Client: What is the target, and where does the binder sit?

Consultant: It is a 3D domain-containing protein from Bacillales. The site spans several strands and neighbouring loops, which the binder meets with its second and third helices. Every structure and binding outcome here is computed, not measured.

Client: Here is the target sequence: MQLNEQRELNKRLRAEIKRLEAKQWRDFTATAYTADCPEGCTGITKTGVDVRNQTHVNGRRVVATDPAVIPLGTVIEIRFADGRLERAIALDTGGAIRGNIIDYLVSDNATAVQFGRQRVKIRIIGEAK

And the starting binder: FFEDLSLEEREELMSSDDPNDIFKAIMELYYARGGDPDDEDAAFIAAVGFYMEYNEYMRYRRR

The two are predicted to dock like this:
């Protein structure tokens, strides 16, 4: 029957989509930063978002990226070494944030020190046009 | 989704001091204009695009 053939094709396409999705994870190094640096920080991201009192925008963690690698306005998903997943939004840049590096906005310096420098996996959820 | 908004309407959407209120208002407009309410990532991405476009326009005007 044509329905059984259509179901088999849908099954193959869904398996191929899952295979392609698994390949979209990219290796990044993550560091952490706060909005209250001792010199010259305004608490305003490169894109104009005030982060003096928040680390998230509508539930997505603010991160700094290299725009040539992850454009500003991109929603990403971060996978940590322990398997936890977190949605984030690329709204900021930094001079040391180049290549496959992100800077993960946190609320205080103690949290930033505990976060340290760690390897993560990142996939693109969607880019702002 | 936002191309027909006047400058005054855009300024009203951007008027809050709290970015979460700004993004929430833009996302609600996206939903009201036919955006899928079950696809929050799409609504947020559209709102980010609006936000960045407005801020780039305002930087250009000030120069």
């Amino acid at each position: 029957m044509q329905l059984n053939e259509q179901r088999e094709l849908n099954k193959r396409l869904r398996a191929e989509i899952k295979r392609l999705e698994a390949k979209q994870w990219r290796d990044f190094t993550a560091t952490a930063y706060t909005a209250d640096c001792p010199e010259g920080c305004t608490g305003i991201t490169k894109t104009g978002v005030d982060v003096r009192n928040q680390t998230h925008v509508n539930g997505r963690r603010v991160v700094a990226t290299d725009p040539a690698v992850i454009p500003l306005g991109t929603v990403i998903e971060i996978r940590f070494a322990d398997g936890r997943l977190e949605r984030a939004i690329a709204l900021d840049t930094g001079g040391a944030i180049r290549g496959n590096i992100i800077d993960y906005l946190v609320s205080d310096n103690a949290t930033a020190v505990q976060f340290g420098r760690q390897r993560v996996k990142i996939r693109i959820i969607g880019e702002a046009k | 989704f936002f191309e027909d908004l006047s400058l005054e309407e855009r300024e009203e959407l951007m008027s809050s001091d709290d970015p979460n209120d700004i993004f929430k208002a833009i996302m609600e407009l996206y939903y009201a204009r036919g955006g899928d309410p079950d696809d929050e990532d799409a609504a947020f991405i559209a709102a980010v695009g609006f936000y960045m476009e407005y801020n780039e326009y305002m930087r250009y005007r000030r120069r």

The first step is P19V, in the binder's second helix, where the proline rests against target V49. What happens to affinity?

Consultant: Predicted affinity rises, so this becomes the working design. The valine keeps that contact, and binder M27 now packs against target N58. Valine may suit the helix or its nonpolar neighbour better.

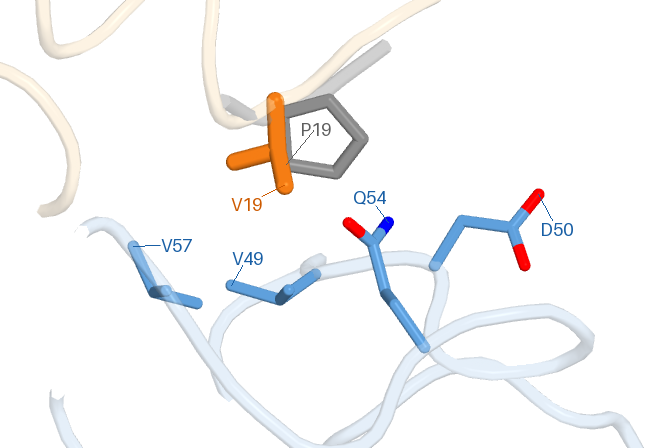
P19V near target V49, D50, Q54 and V57, with the old side chain gray, the new one orange and target residues blue. Throughout, dashed lines are the polar contacts of just the one model drawn; a bond that most other predictions lack is treated as absent in the text.

Client: Next is V19A/F44I/I45L/N55K. Binder V19 touches target V49. In the third helix, F44 lies against target V57, N58, R60, V75 and I89, I45 meets target V75, G126 and A128, and N55 hydrogen-bonds to the target's T47 backbone. Verdict?

Consultant: Strongly detrimental in the prediction, with no reliable bound arrangement. Losing the broadly packed ring is a plausible cause, but these edits cannot be judged separately.

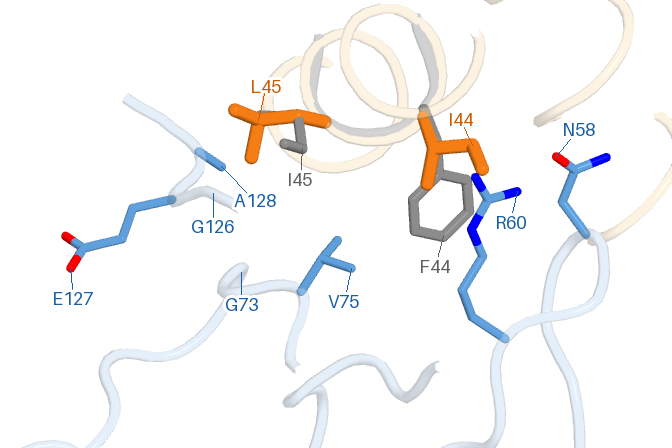
F44I/I45L overlaid on the earlier pose, near target N58, R60, V75, G126 and A128.

Client: Binder D41, in the third helix, forms salt bridges with target R60 and R87 and touches I125. Does D41L cost us anything?

Consultant: Yes, much predicted binding is lost, and the binder's placement becomes uncertain. Leucine has no charge to offer the arginines, which probably need an acidic partner.

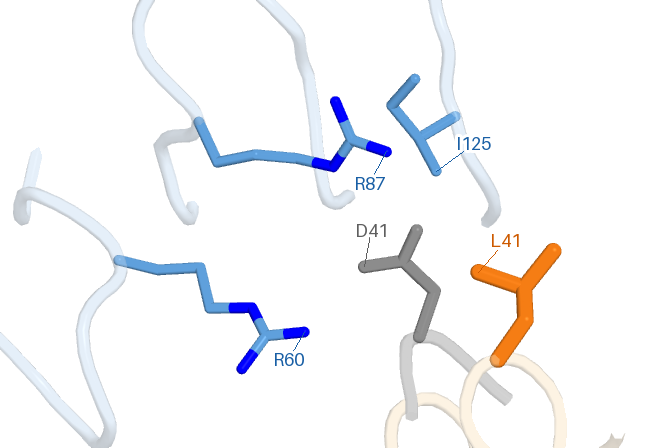
D41L overlaid on the earlier pose, with target R60, R87 and I125.

Client: Its neighbour E40 packs against target R60 and forms a salt bridge with it. Is E40D deleterious?

Consultant: No, it is predicted to be about neutral, and the working design keeps E40. Aspartate retains the salt bridge and hydrogen-bonds to R60 through its backbone, so the shorter acid seems adequate.

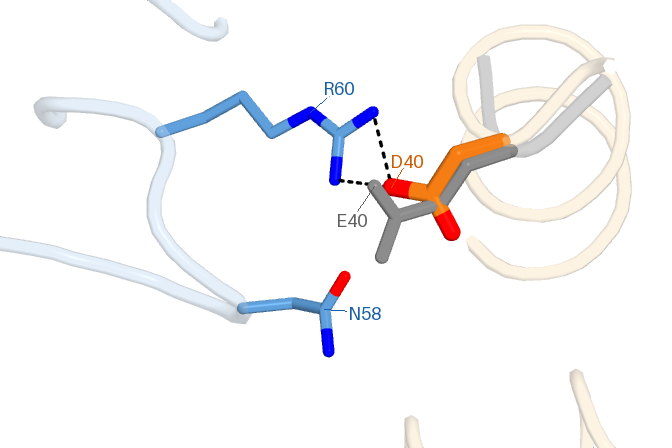
E40D beside target N58 and R60.

Client: And what does E40Y, replacing that same partner of target R60, do to affinity?

Consultant: Predicted affinity falls. Tyrosine packs against R60 and hydrogen-bonds to it, but cannot form a salt bridge. A small acid apparently suits this spot better than a bulky neutral ring.

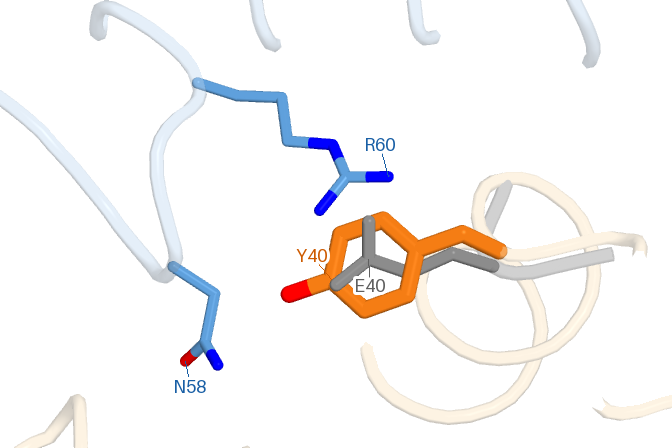
E40Y beside target N58 and R60.

Client: Binder F1 sits in the terminal loop, without lasting target contact. Verdict on F1M?

Consultant: Beneficial, by prediction, and it joins P19V in the working design. Methionine makes no lasting contact either, and binder E40 loses its salt bridge to target R60. The contacts don't explain this gain.

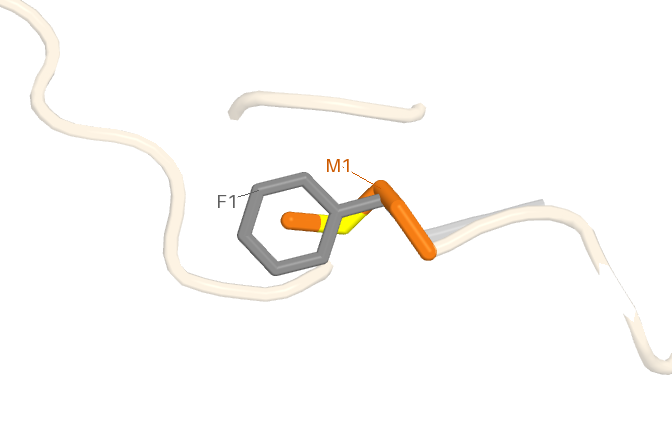
F1M, with no target residue close enough to show.

Client: Binder G49, in the third helix, just grazes target A128. Does G49I cost us binding?

Consultant: Yes, the predicted loss is large, and no dependable complex emerges. There is probably too little room for a branched side chain where glycine lets the helix approach the target.

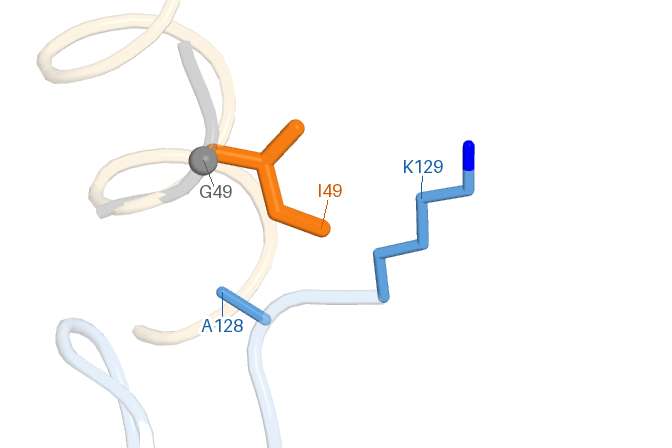
G49I near target A128 and K129.

Client: Is F44S deleterious? That replaces the binder ring lying across target V57, N58, R60, V75 and I89.

Consultant: Yes, severely so in the model, which finds no convincing placement. Small, polar serine would presumably leave that largely nonpolar patch uncovered.

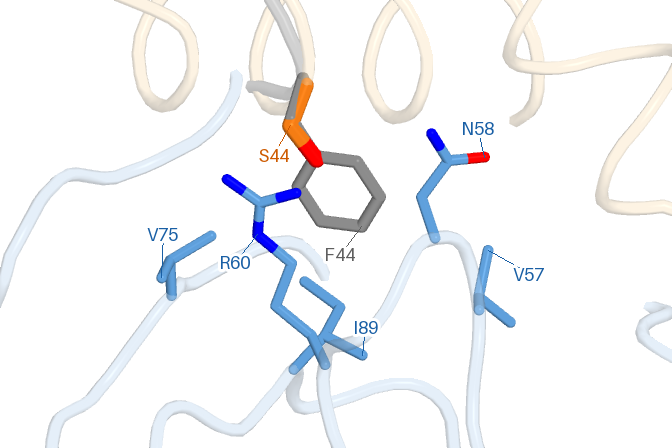
F44S overlaid on the earlier pose, with target V57, N58, R60, V75 and I89.

Client: Now E40D/Y51W/N55Q/R61L, all in the third helix. Binder E40 at this point only brushes target R60. Y51 hydrogen-bonds to the target's G48 backbone and packs against its V49, N55 bonds to the target's T47 backbone, and R61 has no regular contact. What happens to affinity?

Consultant: It is predicted to rise, and the whole set enters the working design. D40 forms a salt bridge and a backbone hydrogen bond with target R60. W51 bonds to the target's T47 backbone and packs against its G48 and V49. Q55 hardly reaches T47, and L61 stays clear. The larger ring and restored salt bridge could both help, but no edit can claim the gain, and E40D alone was neutral earlier.

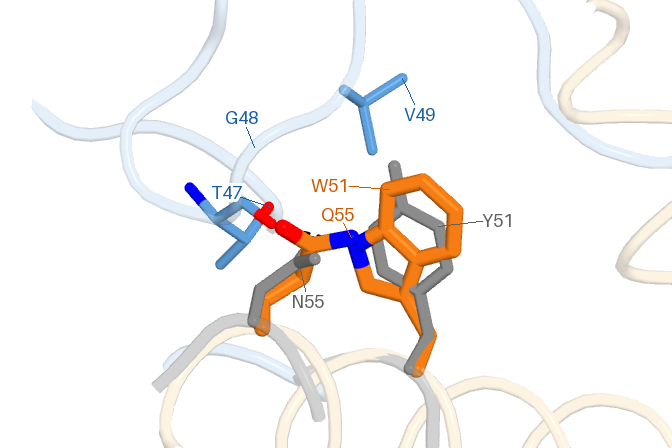
Y51W/N55Q beside target T47, G48 and V49.

Client: Verdict on W51M, replacing the binder tryptophan that bonds to target T47 and covers G48 and V49?

Consultant: Predicted to be heavily detrimental. Methionine only skims target T47 and V49. Tyrosine and tryptophan each offer a flat ring and a hydrogen-bond donor, which this loop seems to favor.

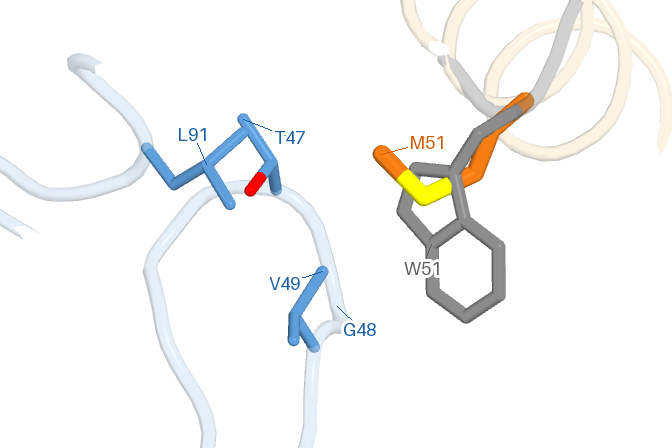
W51M near target T47, G48, V49 and L91.

Client: Consider V19Q/D41Q/M52I/R59E. Binder V19 touches target V49, and D41 pairs with target R60 and R87. Further along the third helix, M52 packs against target T47, L72 and G73, and R59 grazes target K46. Is there a cost?

Consultant: Yes, a large predicted one, with no trustworthy bound structure. Removing the charge at binder position 41 is a suspect, given D41L, but the other edits may contribute.

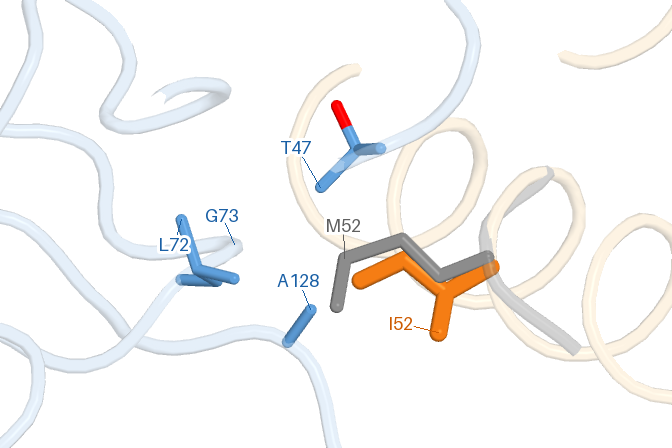
M52I overlaid on the earlier pose, with target T47, L72, G73 and A128.

Client: Is M52V alone deleterious, with that methionine lying against target T47, L72 and G73?

Consultant: Yes, predicted binding weakens. Valine keeps only a faint touch on T47. It is likely too short to reach the surface that the long, flexible methionine covers.

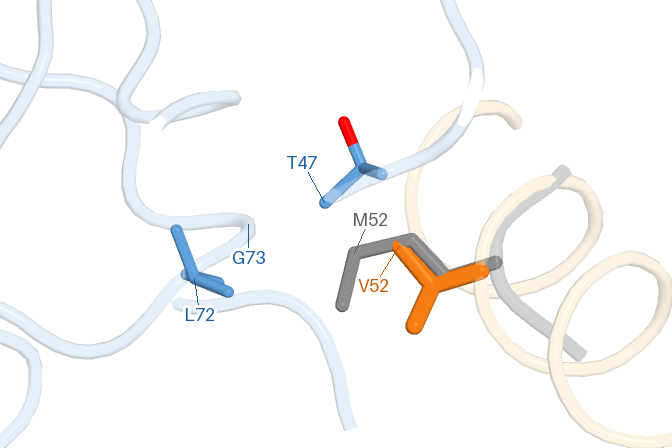
M52V near target T47, L72 and G73.

Client: What about affinity with V19Q/N20T/F23M/G49D? In the second helix, binder V19 meets target V49, N20 hydrogen-bonds to target Q54 and the N58 backbone, and F23 rests on target V57. Binder G49 lightly touches target A128 and K129.

Consultant: Predicted affinity falls sharply, and the docking becomes unreliable. Crowding at binder position 49 would fit the G49I result, but disrupted contacts from the second helix could matter too.

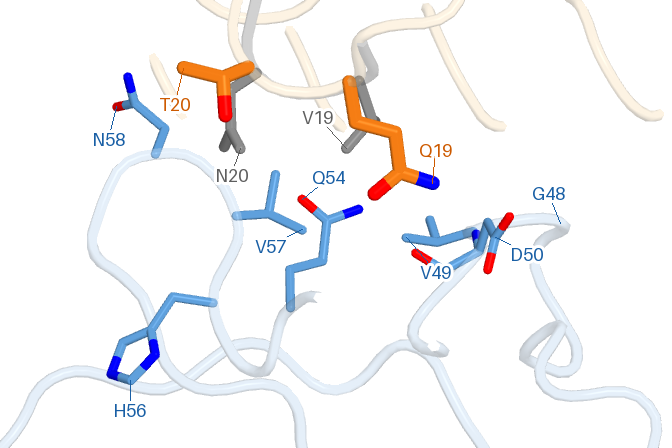
V19Q/N20T overlaid on the earlier pose, near target V49, Q54, V57 and N58.

Client: Verdict on D41P, at the binder aspartate that bridges target R60 and R87 and touches I125?

Consultant: Highly detrimental as modelled, with no settled binding position. Proline may disturb the helix, but every uncharged replacement tried here appears in a much poorer design, pointing to the lost salt bridges.

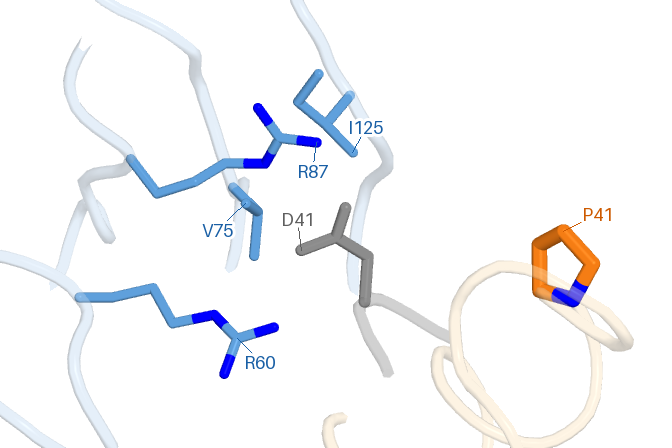
D41P overlaid on the earlier pose, with target R60, V75, R87 and I125.

Client: Binder M27, in the second helix, now makes only slight contact with target N58. Does M27Q cost anything?

Consultant: No, predicted binding roughly holds, and the working design keeps M27. Glutamine hydrogen-bonds to N58, and binder N20 gains bonds to it too, while binder D40 loses its salt bridge to target R60. These shifts may cancel.

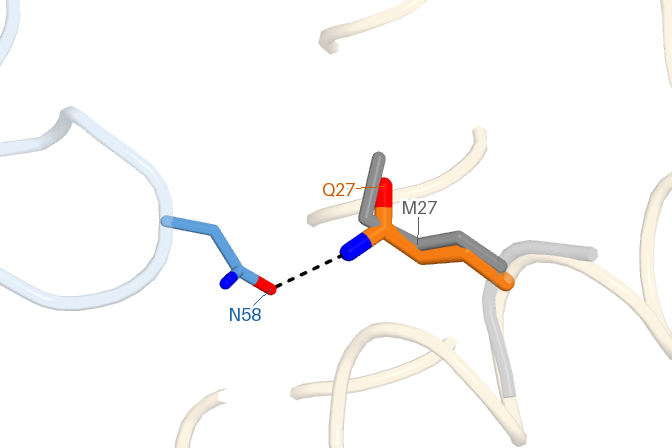
M27Q beside target N58.

Client: Is F44L deleterious, given the binder phenylalanine's spread over target V57, N58, R60, V75 and I89?

Consultant: Yes, predicted binding drops, though less than with serine. Leucine keeps N58, R60 and I89 but misses V57 and V75. Binder V48 also loses contact with target G73 and A128, and binder D40 loses its salt bridge. Nonpolar character seems to do part of the job, with the ring's breadth doing the rest.

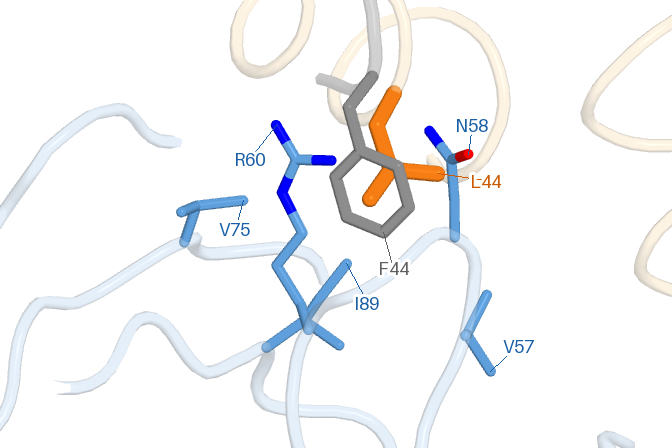
F44L with target V57, N58, R60, V75 and I89.

Client: Which design comes out best?

Consultant: The one carrying F1M/P19V/E40D/Y51W/N55Q/R61L. It is predicted to bind far better than the start, with a confidently modelled interface.

Its sequence is: MFEDLSLEEREELMSSDDVNDIFKAIMELYYARGGDPDDDDAAFIAAVGFWMEYQEYMRYLRR

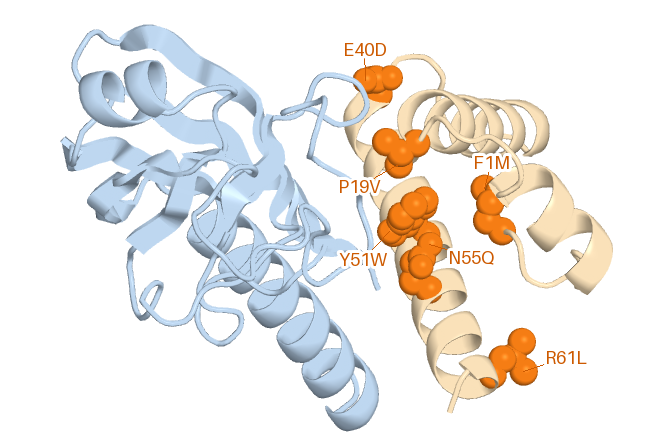
The final complex, with the target pale blue, the binder pale orange and side chains that differ from the start as orange spheres.

Client: So what does this target want from a binder?

Consultant: The predictions favor a third helix with an acid at binder position 41 facing target R60 and R87, and a broad aromatic at 44 covering target V57, V75 and I89. They favor a hydrogen-bonding ring at 51 against the target loop from T47 to V49, a long nonpolar side chain at 52 reaching target L72 and G73, and glycine at 49. Either acid serves at 40.

Binder I45 and V48 add nonpolar packing on the strands, while N20 supplies hydrogen bonds and F23 covers target V57, though none was tested alone. At binder position 19, valine is preferred to proline.

The predictions argue against removing the charge at 41, shrinking 44 or 52, dropping the ring at 51, adding bulk at 49, or placing tyrosine at 40.